Mutating a nanobody against a PIN domain protein

The target is a PIN domain-containing protein from Pseudomonadota.

Target sequence: MRVILDTNILLSGLLSPCGLPARLIDAWLDRRFVLVSHPIQIDEFRTVSRRDKIRNLVRPSEAGRLVNQIAALAEMPSRLPQVQRSRDPRDDFLLALCEAGSADRLVTGDKDDLLSLRHHGASRIVTAATFAKEIDL

Starting nanobody, with both chains numbered sequentially: QVKLEESGGGLVQAGRSLRLSCAASEHISSFEAMGWFRQAPGKERESVAVIFSSDGGASYADSVKGRFTISRDNAKKTLYLQMNSLKPEDTAVYYCAAILDLVKEEISWGQGTQVTVSS

Folding the sequences together gives this model.
Amino acid sequence: MRVILDTNILLSGLLSPCGLPARLIDAWLDRRFVLVSHPIQIDEFRTVSRRDKIRNLVRPSEAGRLVNQIAALAEMPSRLPQVQRSRDPRDDFLLALCEAGSADRLVTGDKDDLLSLRHHGASRIVTAATFAKEIDL
Amino acid sequence: QVKLEESGGGLVQAGRSLRLSCAASEHISSFEAMGWFRQAPGKERESVAVIFSSDGGASYADSVKGRFTISRDNAKKTLYLQMNSLKPEDTAVYYCAAILDLVKEEISWGQGTQVTVSS
Repeated sequence: MRVILDTNILLSGLLSPCGLPARLIDAWLDRRFVLVSHPIQIDEFRTVSRRDKIRNLVRPSEAGRLVNQIAALAEMPSRLPQVQRSRDPRDDFLLALCEAGSADRLVTGDKDDLLSLRHHGASRIVTAATFAKEIDL
Repeated sequence: QVKLEESGGGLVQAGRSLRLSCAASEHISSFEAMGWFRQAPGKERESVAVIFSSDGGASYADSVKGRFTISRDNAKKTLYLQMNSLKPEDTAVYYCAAILDLVKEEISWGQGTQVTVSS
């Protein structure tokens, strides 16, 4: 199964080591699914993790380690199609990544913009809780 | 901006309990997560307990697991931390946080409430 984790899900995994987002990251590292990512997402994650307000919530060393793991282990399609399905370029990037990476799932908490779409092509857009249940986590 | 107001801190003997409250100015079901964080003198702020809106699931630091319970009351817009079997190492300023969106930096913090646990 090929899965995109929204950048907020990745950051939330570092808020608490025992929370559901962290357990999804651990499931990925245990090879329960293939993570699809892109240098654009890695750059966004790195930039956000270095902001002063975020450093109070997320340890820089743990963010750096996760960046290195994603860069080394995730599948990274090289070419993204043009997608204009939302008002937010960040959401359109994730939808483009769904296409380029042939993602089966996009995992996000964005109820109004992404979850309301329910799917993008063959990619289902689901919450972390729904996805965790699907993989018996 | 979401406003958060902590209460319930104080001085308490080891082995006793405290309950912290955090009143929010907005519906707490709309946040991605809420949590309790603490900072002891000379130390970095650390996560204590986080509750995620996606599944209502709670997560705890290993040092407090089994002793602390995070909960929320959506009708009262309030987050709670029940702290049982308190230890001197739990002494810190406790902060409530509401997280709407980490990428957009939509994070609100309370002013903090002091918890002091004496031997």

Nothing here is measured: every structure and every effect on binding is a computed prediction.

Does the Phe52Asn + Val103Leu mutant bind more tightly than the starting design, our first incumbent? Result: no, less tightly, by prediction. In the binder's CDR2, Phe52 rests against target Leu15, Gly19 and Pro21, whereas the small, polar asparagine only grazes the surface. In CDR3, Leu103 reaches more target residues than valine but loses a backbone hydrogen bond to Arg51. Either mutation could be responsible.

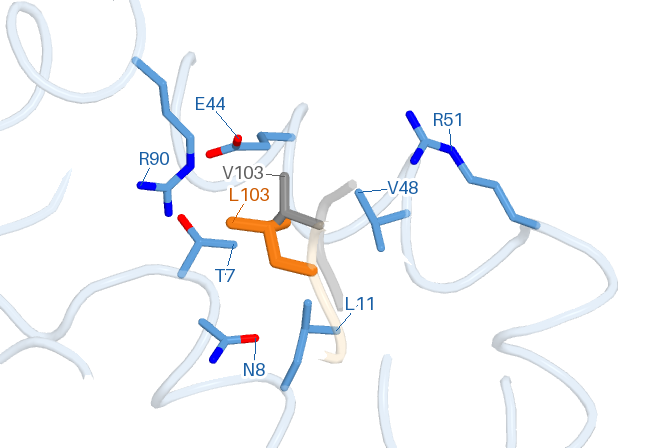
Val103Leu near target Thr7, Asn8 and Arg51, with the old side chain gray, the new one orange and target residues blue. These views use one predicted model apiece and draw its polar contacts as dashes; a bond that most other predictions lack is treated as absent in the text.

Consider Ser29Thr + Asp55Glu + Asp101Lys. Does it raise, lower or preserve binding? Result: it lowers predicted binding. Thr29 in CDR1 makes no lasting contact, and CDR2 position 55 moves from target Leu20 to Ala129. In CDR3, Lys101 trades a hydrogen bond to target Asn8 for a salt bridge with Asp110, while binder Glu32 switches from target Ser12 to Asn8. A new charge pair does not guarantee a net gain.

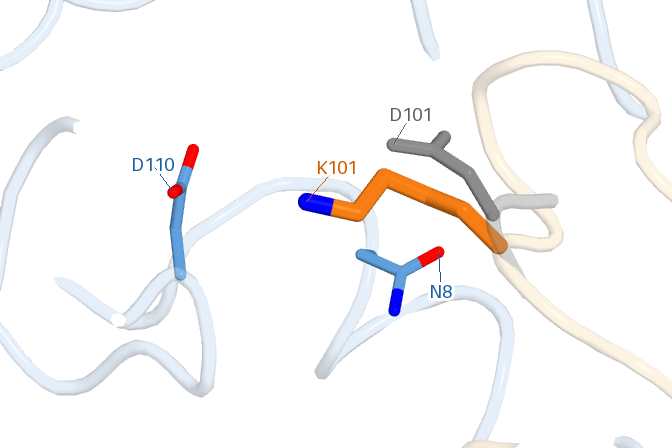
Asp101Lys with target Asn8 and Asp110.

Would Ile99Lys + Val103Ile + Ile107Leu disrupt binding? Result: yes, predicted binding falls sharply, and the mutant cannot be placed reliably on the target. In the incumbent's CDR3, Ile99 touches target Leu15 and Leu57, and Ile107 also meets Leu57. Putting a charge against those leucines may be costly, though the other mutations could contribute.

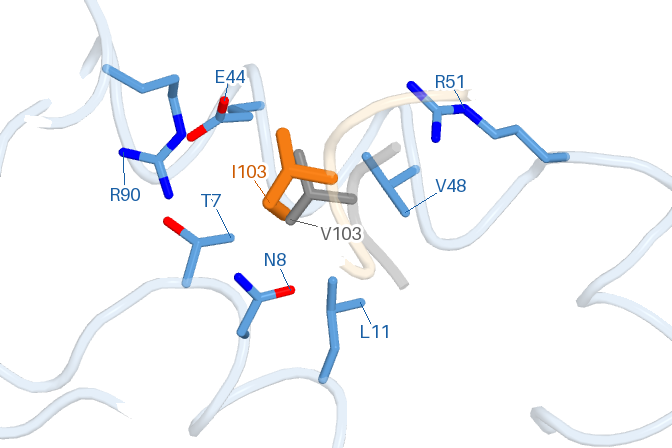
Val103Ile among target Thr7, Asn8, Leu11 and Val48.

Does Ser29Arg + Leu102Ile sacrifice binding strength? Result: yes, the modelled strength drops. Arg29 gains a backbone hydrogen bond to target Lys111. In CDR3, Leu102 lies against target Leu11, Ser12, Leu15 and Ile54, but isoleucine retains only Leu11 and Ile54, and its backbone bonds to Arg51 instead of Asn8. The whole binder shifts, so the poorer coverage is only one possible cause.

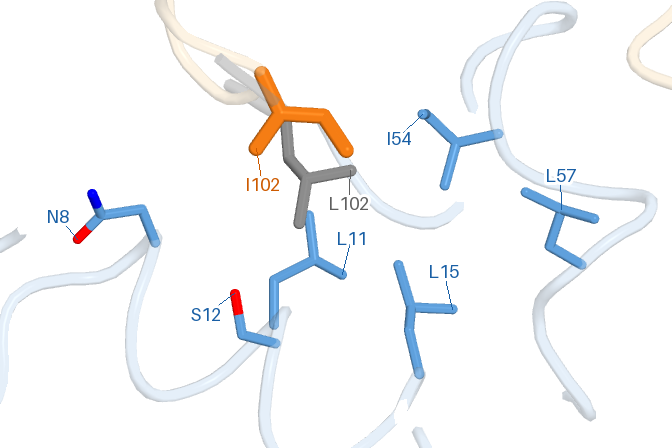
Leu102Ile beside target Leu11, Ser12, Leu15 and Ile54.

Should Leu102Ser + Lys104Arg be avoided? Result: yes, predicted binding drops steeply, with no trustworthy bound structure. Serine is too small and polar to replace leucine on a hydrophobic patch, which may explain the loss. Arginine keeps the charge that pairs the binder's Lys104 with target Asp88, but its different shape could also matter.

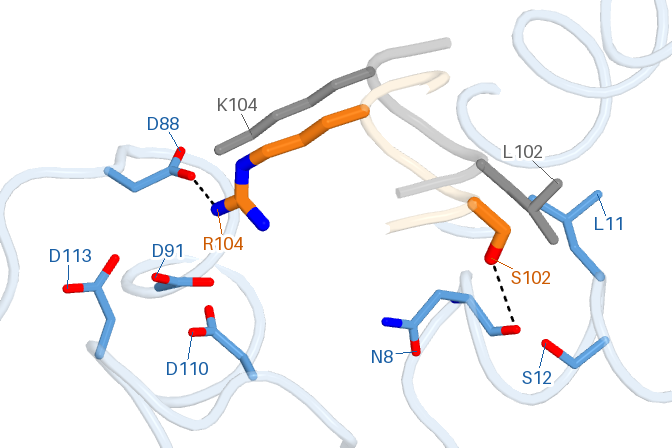
Leu102Ser + Lys104Arg with target Leu11, Asp88 and neighbouring residues.

Evaluate Asp55Trp + Ser59Asn + Asp101Ser: better binder, worse binder or equivalent? Result: a far worse binder by prediction, and its placement is uncertain. The incumbent's Asp55 touches target Leu20, its Ser59 hydrogen-bonds to Ser16, and its Asp101 to Asn8. The larger CDR2 side chains might crowd the target, but we have no dependable new contacts to check.

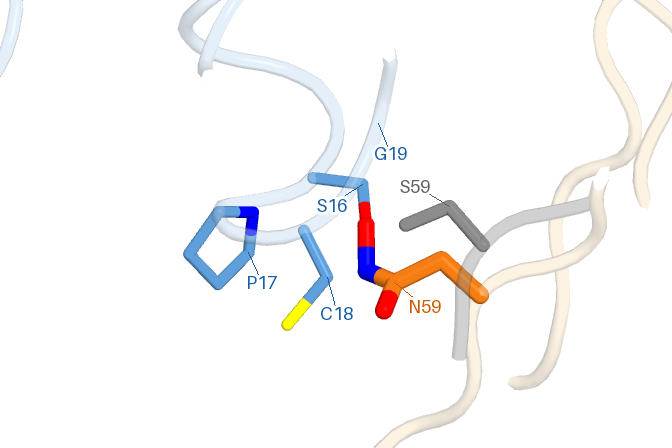
Ser59Asn beside the target stretch from Ser16 to Gly19.

Does Ile99Val + Asp101Tyr + Glu105Tyr bind more tightly than the incumbent? Result: no, it is expected to bind much less tightly, and no convincing complex emerges. These CDR3 mutations shorten a hydrophobic side chain and replace acids with bulky rings. Losing Glu105's salt bridge to target Arg51 is one plausible cost.

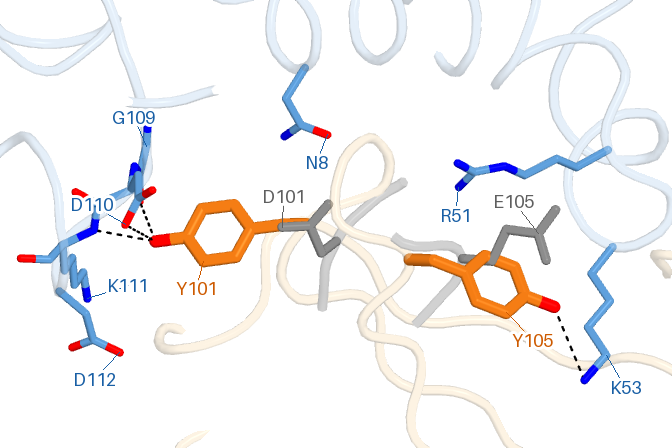
Glu105Tyr + Asp101Tyr near target Arg51, Asn8 and Asp110.

Consider Gly57Ser + Leu102Trp + Ile107Tyr. Does binding rise, fall or hold? Result: predicted binding rises, and this mutant becomes the incumbent. Ser57 in CDR2 hydrogen-bonds to target Ser16, a role that binder Ser59 gives up. Trp102 covers target Leu11, Leu15 and Ile54, with backbone bonds to both Asn8 and Arg51. The binder shifts, and Tyr107 and framework Phe37 leave target Leu57 for Lys53. Rings suit both the hydrophobic patch and lysine's long hydrocarbon stem, but the gain belongs to the combination.

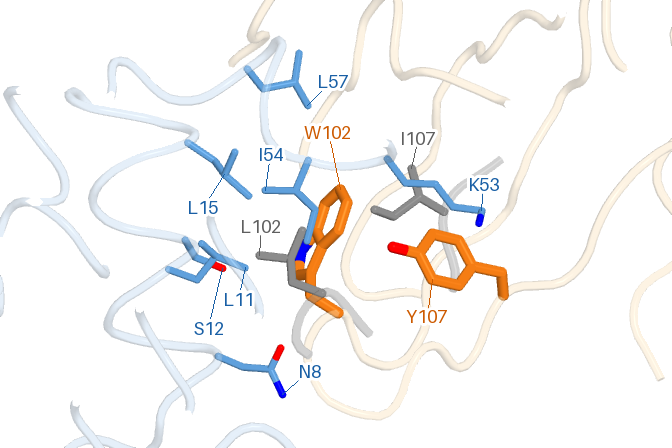
Leu102Trp + Ile107Tyr with target Leu11, Leu15, Lys53 and Ile54.

Would Leu100Lys + Trp102Phe disrupt binding? Result: no, it enhances computed binding, and both mutations pass into the new incumbent. Phe102 keeps tryptophan's partners, and CDR3 position 100 has no persistent target contact before or after. Elsewhere, binder Asp62 gains a salt bridge with target Arg59, and Glu32 takes over from Asp101 in bonding to target Asn8. Contacts at the mutated positions do not explain the improvement.

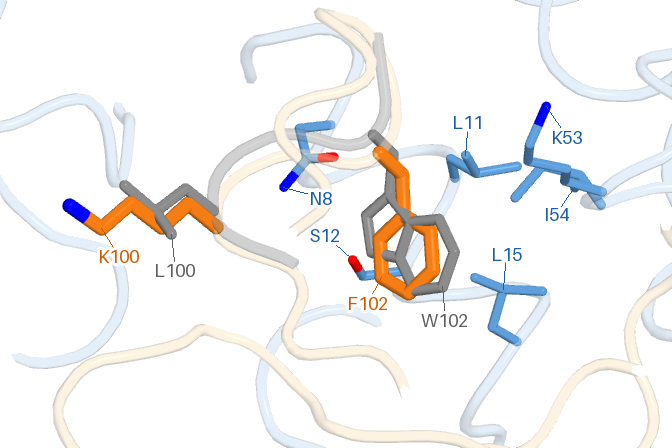
Trp102Phe + Leu100Lys with target Leu11, Leu15 and Ile54.

Does Asp101Gly sacrifice binding strength? Result: no, predicted strength is about the same, and the incumbent stays. The binder's Asp101 now only brushes target Asn8, as does glycine. In this background its side chain appears dispensable.

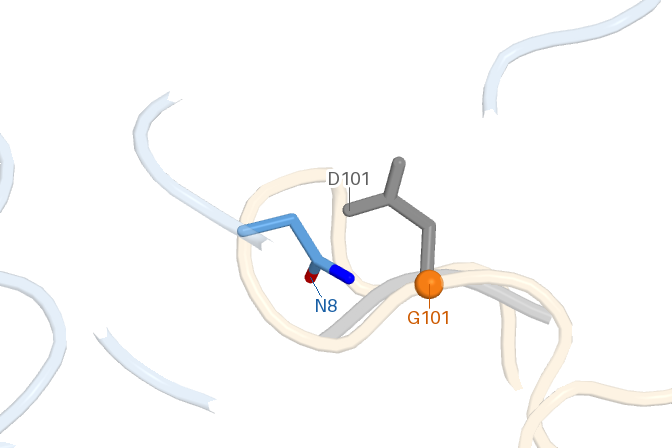
Asp101Gly next to target Asn8.

Should Val103Leu be avoided when made alone? Result: yes, expected binding drops. The binder's Val103 fits among target Thr7, Asn8, Glu44 and Val48, its backbone bonded to Asn8 and Arg51. Leucine keeps Thr7, Val48 and the Arg51 bond, but both it and Phe102 lose their backbone bonds to Asn8. New contacts from binder Lys100 and Asp101 do not compensate. The longer side chain probably unseats the loop, consistent with the backbone bond lost in the earlier Leu103 mutant.

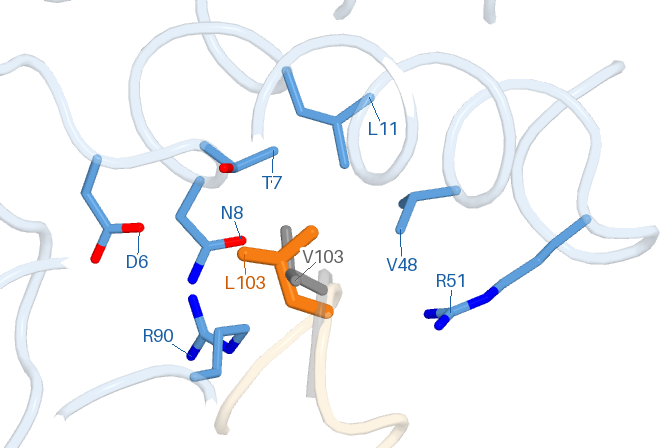
Val103Leu among target Thr7, Asn8, Val48 and Arg51.

Evaluate Phe52His: better, worse or equivalent? Result: a worse binder in the prediction. Both rings lie against target Leu15 and Ser16, so the contacts alone do not tell us why. Histidine is smaller and more polar, and likely gains less from being buried against leucine.

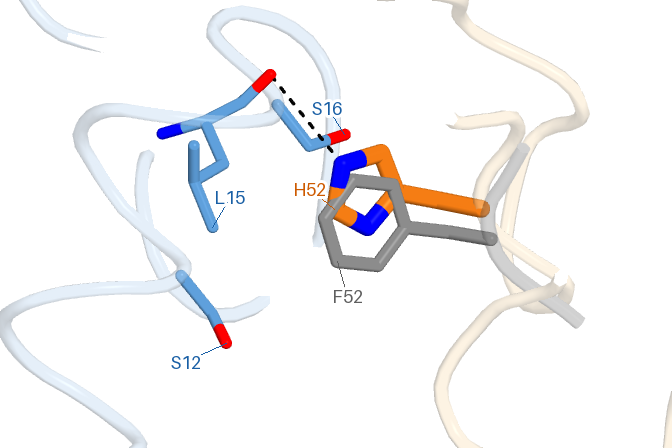
Phe52His beside target Ser12, Leu15 and Ser16.

Does Glu32Tyr + Phe52Ser + Phe102Tyr bind more tightly than the incumbent? Result: no, it is modelled as binding less tightly. In CDR1, Tyr32 exchanges glutamate's hydrogen bonds to target Asn8 and Ser12 for packing against Asn8 and a bond to the Gly109 backbone. Ser52 loses target Leu15, while Tyr102 keeps phenylalanine's contacts. The earlier histidine result makes position 52 a suspect, without clearing the others.

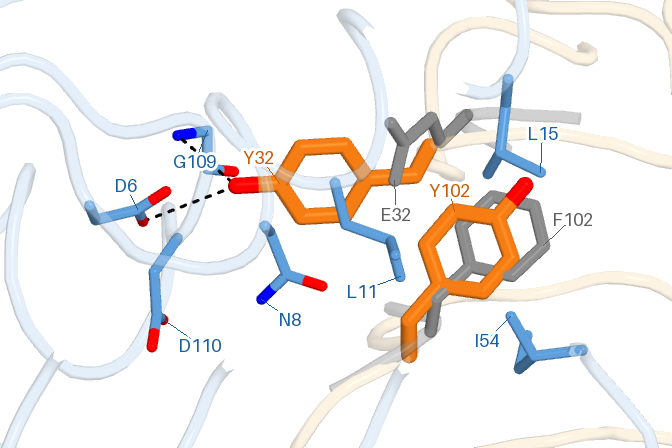
Phe102Tyr + Glu32Tyr with target Asn8, Leu11, Leu15 and Gly109.

Consider Glu106Lys. Does it raise, lower or preserve binding? Result: it raises predicted binding and joins the incumbent. Glutamate at this CDR3 position has no stable partner, whereas lysine forms salt bridges with target loop residues Asp110 and Asp113. Binder framework residues Arg45 and Ser47 also gain contacts around target Asp52 and Lys53. This lone mutation earns the credit, probably because it presents a positive charge to an acidic patch.

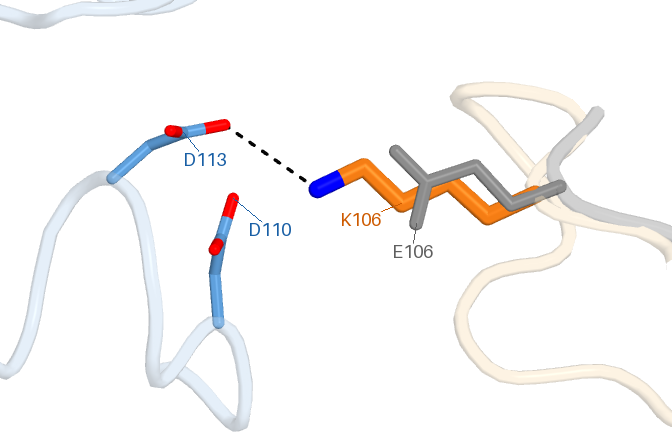
Glu106Lys with target Asp110 and Asp113.

Would Phe52Ile + Ser57Ala + Lys104Pro disrupt binding? Result: yes, severely, according to the prediction. Ile52 loses touch with target Leu15 and Ser16, and Ala57 has no hydroxyl to bond with Ser16. The binder's Lys104 pairs with target Asp88, Asp91, Asp110 and Asp113, whereas proline, uncharged and rigid, ends up against Asn8, Leu11 and Ser12 as the binder shifts. Losing those salt bridges is likely costly, though CDR2 loses its contacts at the same time.

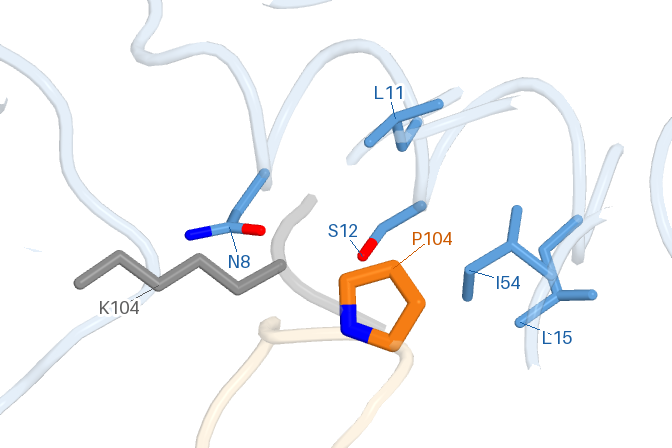
Lys104Pro near target Asn8, Leu11 and Ser12, with the old binder overlaid on the new pose.

The best design overall carries Gly57Ser + Leu100Lys + Leu102Phe + Glu106Lys + Ile107Tyr. It is predicted to bind far better than the start, with a confidently modelled interface.

Final sequence: QVKLEESGGGLVQAGRSLRLSCAASEHISSFEAMGWFRQAPGKERESVAVIFSSDGSASYADSVKGRFTISRDNAKKTLYLQMNSLKPEDTAVYYCAAIKDFVKEKYSWGQGTQVTVSS

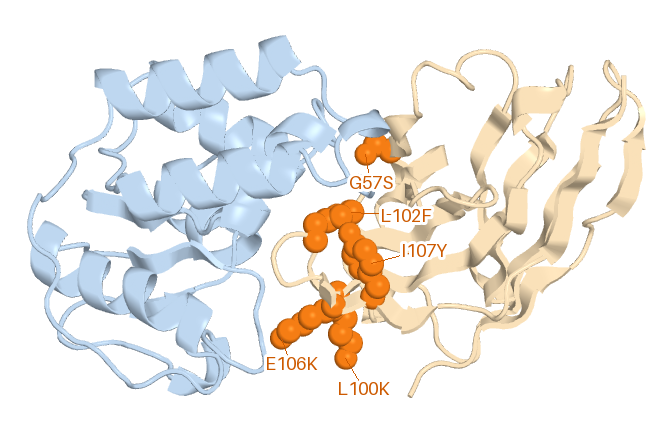
The final complex, with the target pale blue, the binder pale orange and side chains that differ from the start as orange spheres.

So what does this target want from a binder? The predictions favor a CDR3 that carries much of the interface. That means a large hydrophobic residue at 102, here phenylalanine, over target Leu11, Leu15 and Ile54, followed by a compact valine at 103, with their backbone bonded to target Asn8 and Arg51. It also means lysines at 104 and 106 facing the target's cluster of aspartates.

Around this core, the predictions favor phenylalanine at binder position 52 against target Leu15. The best design also has Glu32 bonding to target Asn8 and Ser12, Ser57 to Ser16, and Tyr107 lying against Lys53, although none is tested alone. Position 101 tolerates glycine.

The clearest things to avoid are leucine at 103 and a more polar residue at 52. Serine or isoleucine at 102, proline at 104, and replacements for Ile99 or Glu105 also warrant caution, but they appear only in combinations, so their individual predicted costs remain unknown.